The ESAT-6-like protein from Eubacteriales poses a problem of shape and solvation. The site in question is a long helical surface of aliphatic and aromatic side chains, dotted with polar and charged groups. A binder has to displace water from that uneven surface while keeping its own fold intact. Here the starting point is a helical minibinder of 94 residues.

Target sequence: MAERITVTPEELRTSSSNFTTKSGQIREILSYLRTEVNNLEASWKGAAQSQFFVMYSEMESTLNQFPDVLDGISGQLTTVADTLEETDEALKTALQG

Starting binder: EKISKKEEMEDAFDYALDAMENGDPEEVLEAVDFFIEVARERVGPNPDPSELLEDVEEMFDLAQELKENGNDEGASLIALLIPFLLFIIYMKLS

Structure prediction before any mutation:
Amino acid sequence: MAERITVTPEELRTSSSNFTTKSGQIREILSYLRTEVNNLEASWKGAAQSQFFVMYSEMESTLNQFPDVLDGISGQLTTVADTLEETDEALKTALQG
Amino acid sequence: EKISKKEEMEDAFDYALDAMENGDPEEVLEAVDFFIEVARERVGPNPDPSELLEDVEEMFDLAQELKENGNDEGASLIALLIPFLLFIIYMKLS
């Protein structure tokens, strides 16, 4: 096939905005999770819940990196959108002569 | 029947925890998908667990999108976050 449907800069910018929105939502979820873990830890002493808290404690630092990962993806998508627009304008100018 | 549904959610949560310990993000997402299906039947009209389940569903969709875009690291991070939210949902429904 000589040509296929490709992503547009507009689609990339929309996706970039969605990832930024998701990053903010994840930050709120992580804060909620920290609060709920604190509440449960204060009121529960069962063995199964203790294992949950150990796992959470071991992974919390990693989980908190996730919003930064999403922000990074958002930035990458914006950069690709900018590049496609610059390339498309250059091609149009060259072809039009 | 009520006991059966609670046991199904517990099994789904245990499946997610096992997948987490093995470090297999694809298996974690499979367990999450199963948990979501089971949990939908139990959350009913309760806004707190229903809203949290919606957040989990959005995160599951995000993980799939990241995998499709080749961002395995991002998908793995989401796959690690979801089980902790599933635990909270499970506790609210127990």

All the structures and binding effects below come from computation, and none has been measured. Each candidate makes one or more replacements in the parent, meaning the best binder so far.

## Candidate 1: position 10

How does E to D at position 10 affect the favorability of binding?

Prediction: It is about the same. The replacement shortens an acidic side chain in binder helix 1, and neither version makes steady contact with the target. The parent stays.

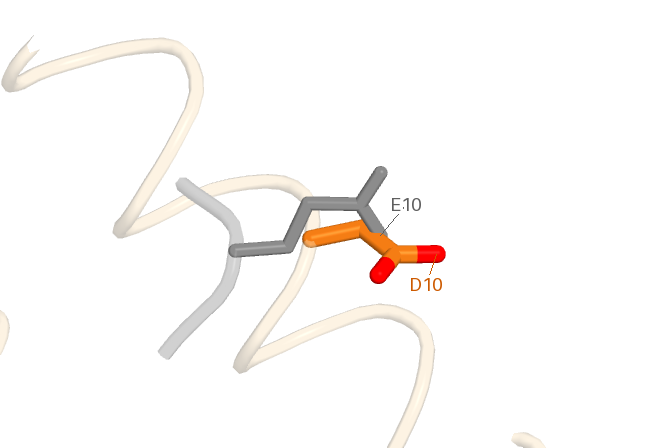
E to D at position 10, with the old side chain gray and the new one orange; target residues, blue in these close-ups, are too distant to appear here. The close-ups each come from a single predicted structure, whose polar contacts are dashed; only those that persist from model to model count as bonds in the text.

## Candidate 2: position 84

Could F to Y at position 84 strengthen binding?

Prediction: No, it likely weakens it. In the parent, this helix 4 ring sits among the target's L33, F52, M55, Y56, M59 and L63. With tyrosine, no reliable bound structure emerges. The added hydroxyl may be hard to accommodate in such oily surroundings.

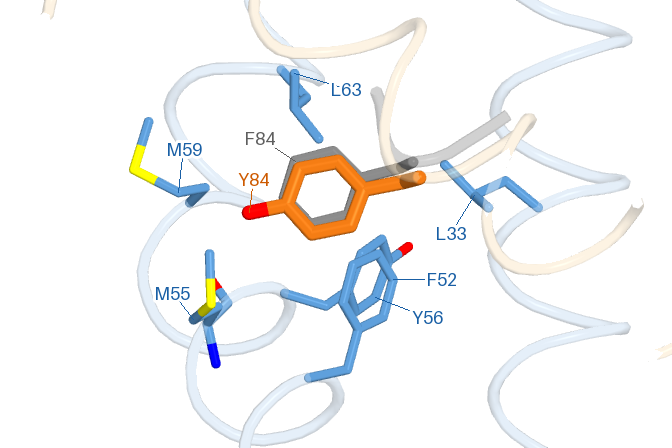
F to Y at position 84, with target L33, F52, M55, Y56, M59 and L63.

## Candidate 3: position 74

Does G to F at position 74 help, hurt or make no difference?

Prediction: It hurts badly. The glycine, in helix 4, only grazes target F66, and the phenylalanine version cannot be placed on the target with confidence. A large ring probably needs more room than this spot offers.

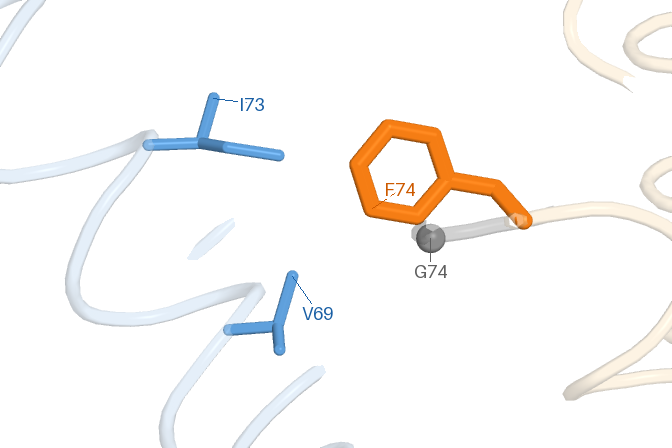
G to F at position 74, with target V69 and I73.

## Candidate 4: position 85

Does L to W at position 85 make a tighter or a looser binder than the parent?

Prediction: Much looser. The leucine in helix 4 rests against target I29 and L33, whereas tryptophan leaves the binding mode uncertain. Both are hydrophobic, so the bulk of the indole is the likely trouble.

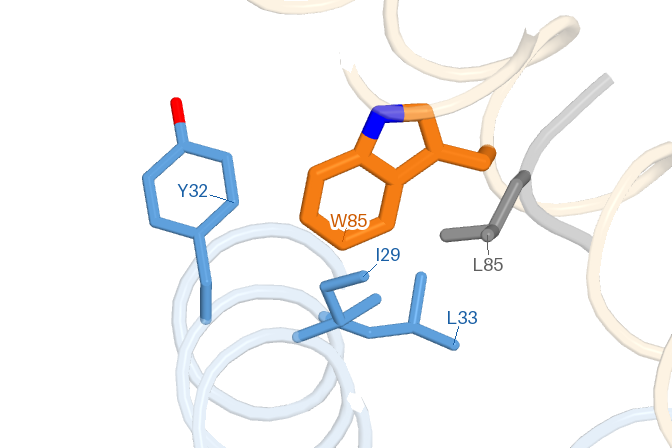
L to W at position 85, with target I29, Y32 and L33.

## Candidate 5: position 20

Is M to Y at position 20 enhancing, neutral or detrimental for affinity?

Prediction: Neutral. The helix 1 methionine touches target M55 and M59, while tyrosine keeps only M59. This position seems to have some latitude, but the replacement is not carried forward.

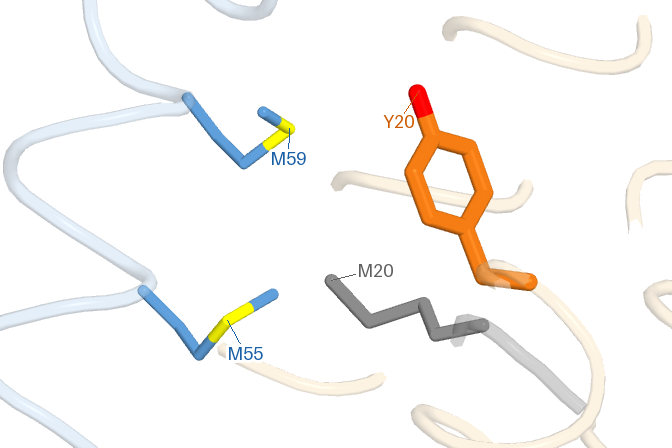
M to Y at position 20, with target M55 and M59.

## Candidate 6: positions 65, 81 and 84

Would E to M at position 65, L to I at position 81 and F to V at position 84 give a better binder?

Prediction: No, a far worse one. In the parent, E65 in helix 3 brushes target F19, L81 in helix 4 meets target I26, L30 and L63, and F84 fills its hydrophobic pocket. The candidate has no dependable docked structure. Valine may leave that pocket underfilled, though the three effects cannot be separated.

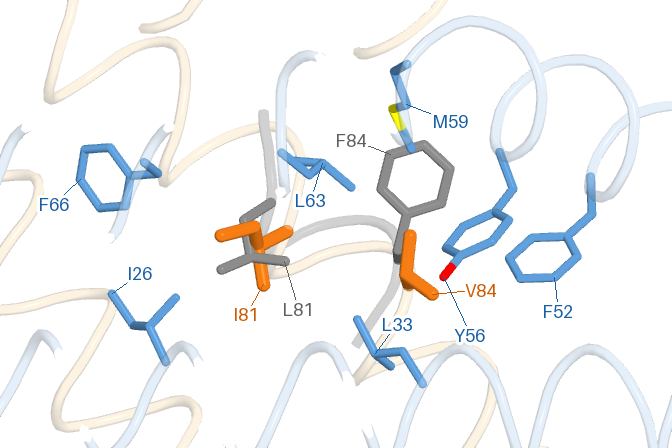
F to V at position 84 and L to I at position 81, with target residues including I26, L33, F52 and L63.

## Candidate 7: positions 66, 74 and 80

How does binding respond to L to F at position 66, G to N at position 74 and L to V at position 80?

Prediction: It is essentially unaffected. At binder position 66, in helix 3, the ring keeps target F19 and adds L70 and I73. In helix 4, N74 settles against target F66, and V80 retains target M59. Binder M20, however, loses target M59. Gains and losses may cancel, and the parent stays.

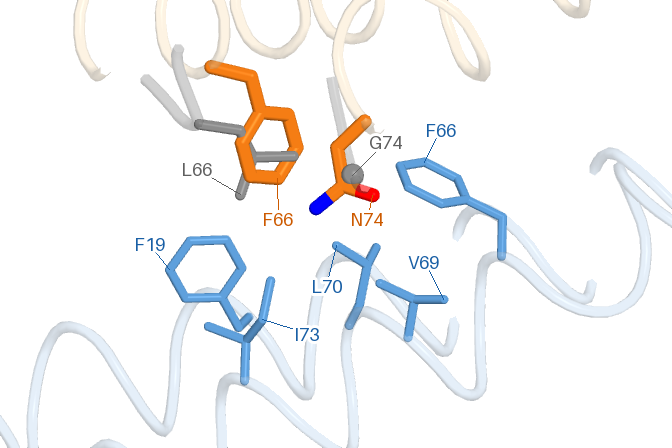
L to F at position 66 and G to N at position 74, with target F19, F66, V69, L70 and I73.

## Candidate 8: position 87

Could F to L at position 87 boost binding?

Prediction: No, it likely reduces it sharply. This helix 4 phenylalanine lies against target Q49 and F52, and with leucine no convincing complex appears. A smaller, branched side chain probably cannot stand in for the broad aromatic face.

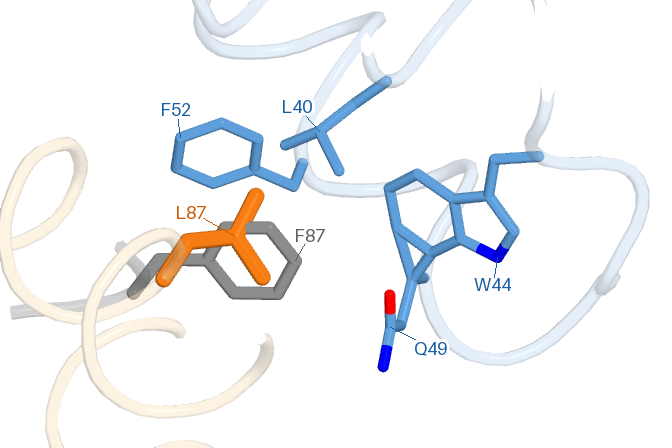
F to L at position 87, with target L40, W44, Q49 and F52.

## Candidate 9: position 84

Is F to K at position 84 helpful, harmful or neutral?

Prediction: Very harmful. The ring's contacts with target L33, F52 and their neighbors give way to an unresolved binding mode. Lysine would bring a charge into a largely nonpolar pocket, presumably at a steep cost in lost hydration.

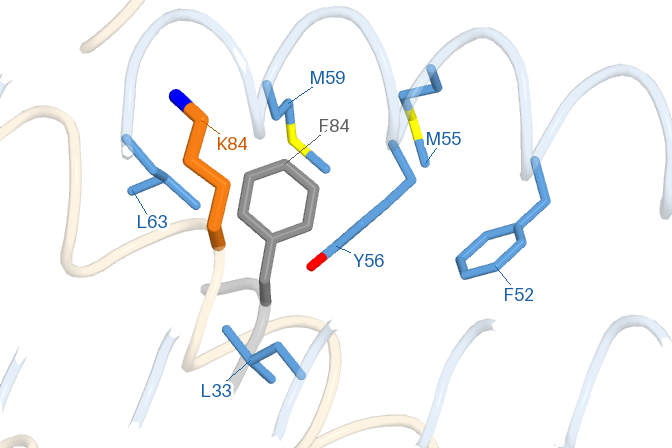
F to K at position 84, with target L33, F52, M55, Y56, M59 and L63.

## Candidate 10: position 52

Is binding tighter or looser with L to Q at position 52?

Prediction: Looser. Binder L52, in helix 3, leans on target Y32, while the glutamine version has no trustworthy placement. A polar amide may cover that aromatic ring less well than leucine does.

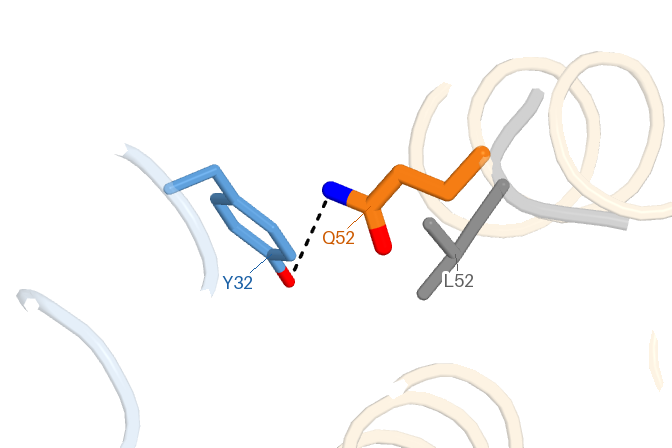
L to Q at position 52, with target Y32.

## Candidate 11: positions 20, 65 and 77

What is the effect on affinity of M to L at position 20, E to S at position 65 and L to T at position 77?

Prediction: Detrimental. The parent's M20 contacts target M55 and M59, its E65 skims target F19, and its L77, in helix 4, covers target F66 and V69. The new contacts are too uncertain to describe. Small, polar threonine is a plausible cause, but it is not tested alone.

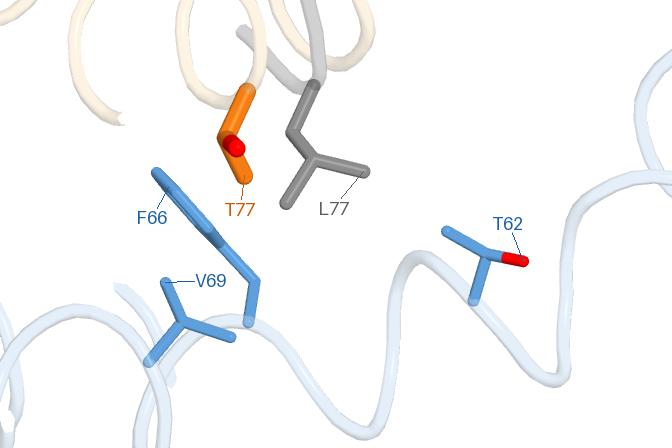
L to T at position 77, with target T62, F66 and V69.

## Candidate 12: position 84

Would ordering F to L at position 84 get you a better binder?

Prediction: No, a much worse one. Phenylalanine spans the pocket from target L33 to F52 and L63, but leucine yields no credible bound arrangement. Taken with tyrosine and lysine, this suggests that the pocket needs both the shape and the nonpolar character of phenylalanine.

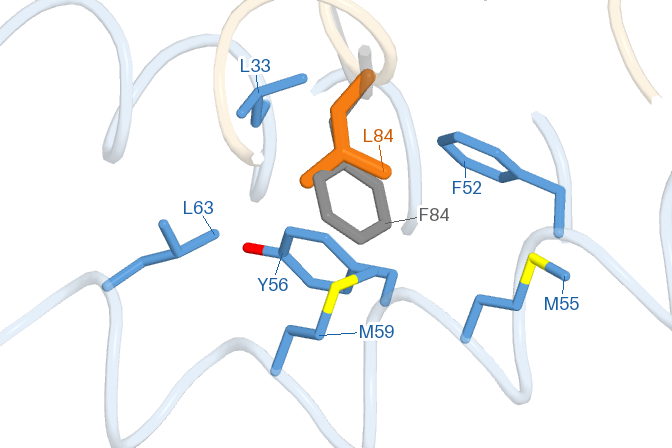
F to L at position 84, with target L33, F52, M55, Y56, M59 and L63.

## Candidate 13: position 78

What happens to the favorability of binding with I to L at position 78?

Prediction: It goes up. Both isomers reach from helix 4 to target F66, so the contacts alone do not explain the gain. Leucine branches farther from the backbone and generally suits helices better, which may contribute. This candidate becomes the parent.

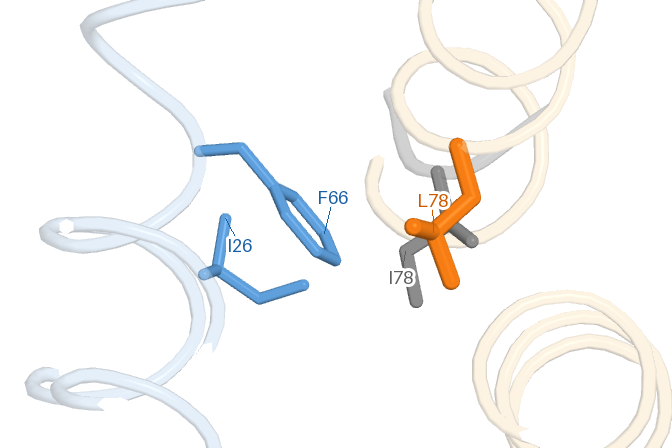
I to L at position 78, with target I26 and F66.

## Candidate 14: position 83

Could P to T at position 83 strengthen the binder's hold?

Prediction: Yes, likely by a large margin. Neither residue steadily touches the target, but contacts shift elsewhere. Binder F13, L17 and L85 gain target F52, Q51 and Y32, respectively, while binder M59, L81 and F84 lose target I26, L63 and M59.

Proline lacks the backbone NH needed for a helical hydrogen bond, so removing it may let helix 4 relax and seat differently. This candidate, carrying L78 and T83, is the new parent.

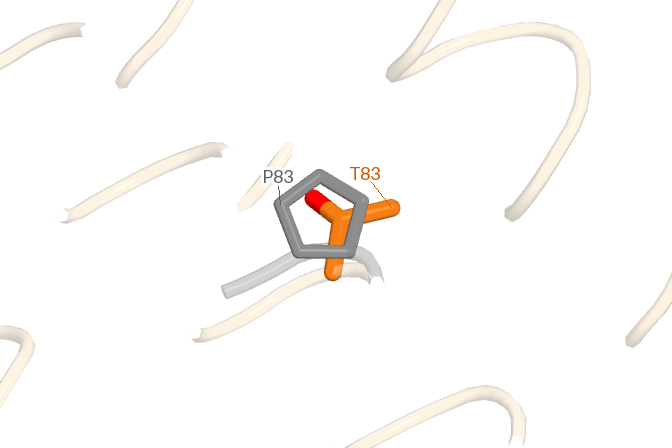
P to T at position 83, with no target residue near enough to draw.

## Candidate 15: positions 14, 80 and 88

Do D to V at position 14, L to V at position 80 and I to V at position 88 help or hurt?

Prediction: Neither. Position 14, in helix 1, still only grazes target Q51. Binder V80 keeps target M59 and adds L63, and binder F84 regains target M59. In helix 4, V88 trades target L33 for Y32 while keeping E36. The reshuffling brings no clear advantage, so the parent stays.

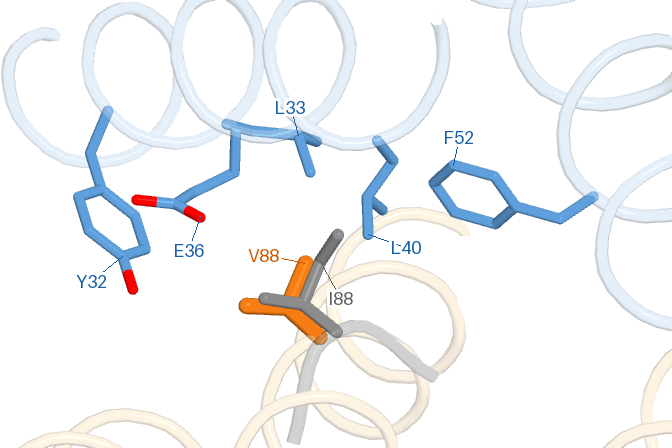
I to V at position 88, with target Y32, L33, E36, L40 and F52.

## Candidate 16: position 88

Does I to V at position 88 alone bind more tightly or more loosely than the parent?

Prediction: Neither; affinity roughly matches. Isoleucine touches target L33 and E36, while valine, one carbon smaller, keeps only E36. That carbon appears dispensable, but the parent retains I88.

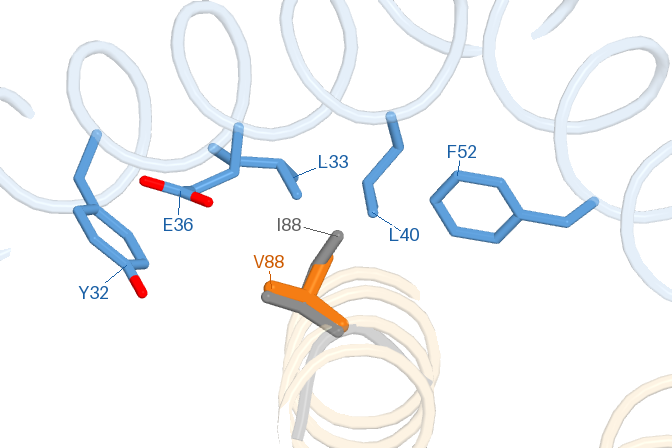
I to V at position 88, beside target Y32, L33, E36, L40 and F52.

## Candidate 17: positions 14, 45 and 74

Are D to V at position 14, P to G at position 45 and G to N at position 74 together enhancing, neutral or detrimental?

Prediction: Enhancing. Asparagine rests against target F66, which glycine hardly reaches. Position 14 stays in glancing contact with target Q51, and position 45, in a loop, has no steady contact before or after. N74 offers a tempting explanation, but it and V14 each appear in an earlier neutral combination, so no single replacement earns the credit. All three pass into the new parent.

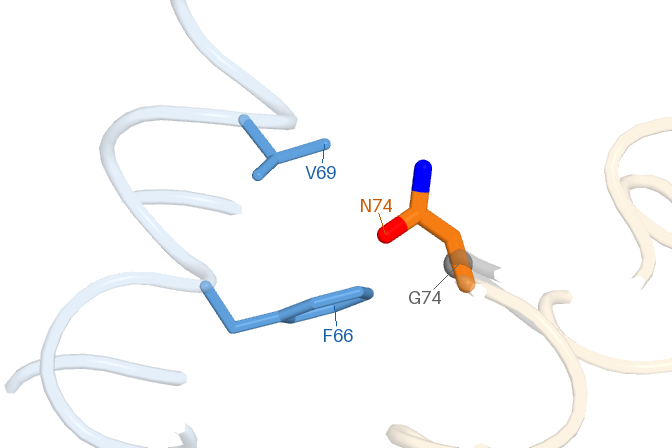
G to N at position 74, with target F66 and V69.

## Candidate 18: position 17

Would L to F at position 17 improve on the parent?

Prediction: No, it gives a worse binder. The helix 1 leucine contacts target Q51 and M55, while phenylalanine keeps only M55. The rigid ring may fit less well between the two, and the leucine is retained.

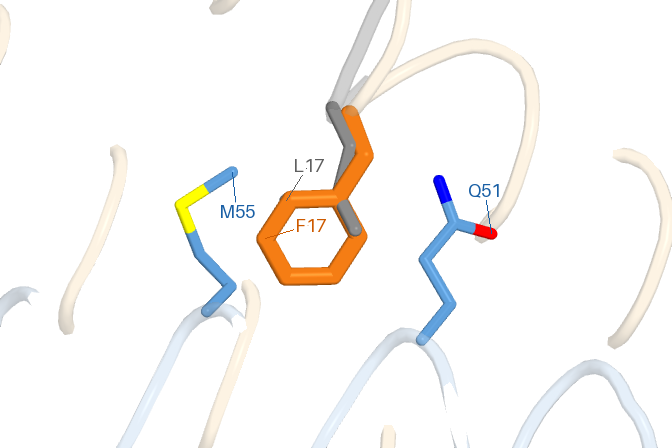
L to F at position 17, with target Q51 and M55.

## What this target wants

The best design is candidate 17, predicted to bind far better than the start. It carries D to V at position 14, P to G at position 45, G to N at position 74, I to L at position 78 and P to T at position 83.

Final binder: EKISKKEEMEDAFVYALDAMENGDPEEVLEAVDFFIEVARERVGGNPDPSELLEDVEEMFDLAQELKENGNDENASLLALLITFLLFIIYMKLS

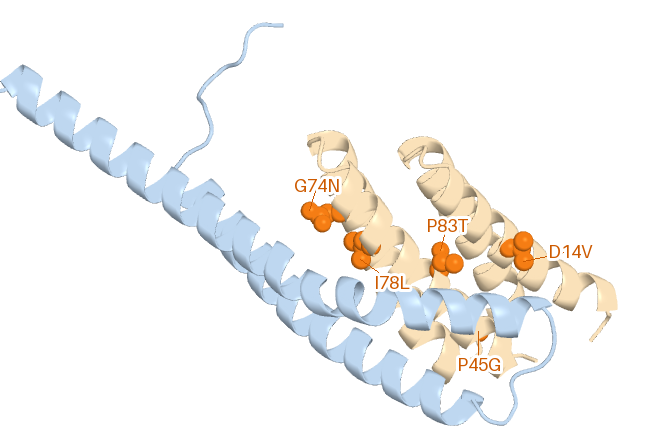
The final complex, with the target pale blue, the binder pale orange and side chains that differ from the start as orange spheres.

The confidently modelled interface centers on binder helix 4. The predictions favor phenylalanine at position 84, against target L33, F52, M55, Y56 and L63, and at position 87, against target A48, Q49 and F52. Leucines at 77, 78, 80, 81 and 85 extend the hydrophobic face, with N74 joining L77 and L78 around target F66. Position 88 accepts isoleucine or valine.

On the flanks, the predictions favor leucine at position 17 for target Q51 and M55, and at position 52 for target Y32. Binder F13, M59 and L62 add further nonpolar cover. Modelled salt bridges join binder E58 to target K22 and binder K92 to target E36, though no candidate tests them.

The predictions argue against large rings at binder positions 17, 74 and 85, leucine in place of the rings at 84 and 87, and added polarity at 52 or 84. They also strongly favor threonine over proline at position 83, which suggests that the helix carrying the contact residues deserves as much attention as the contacts themselves.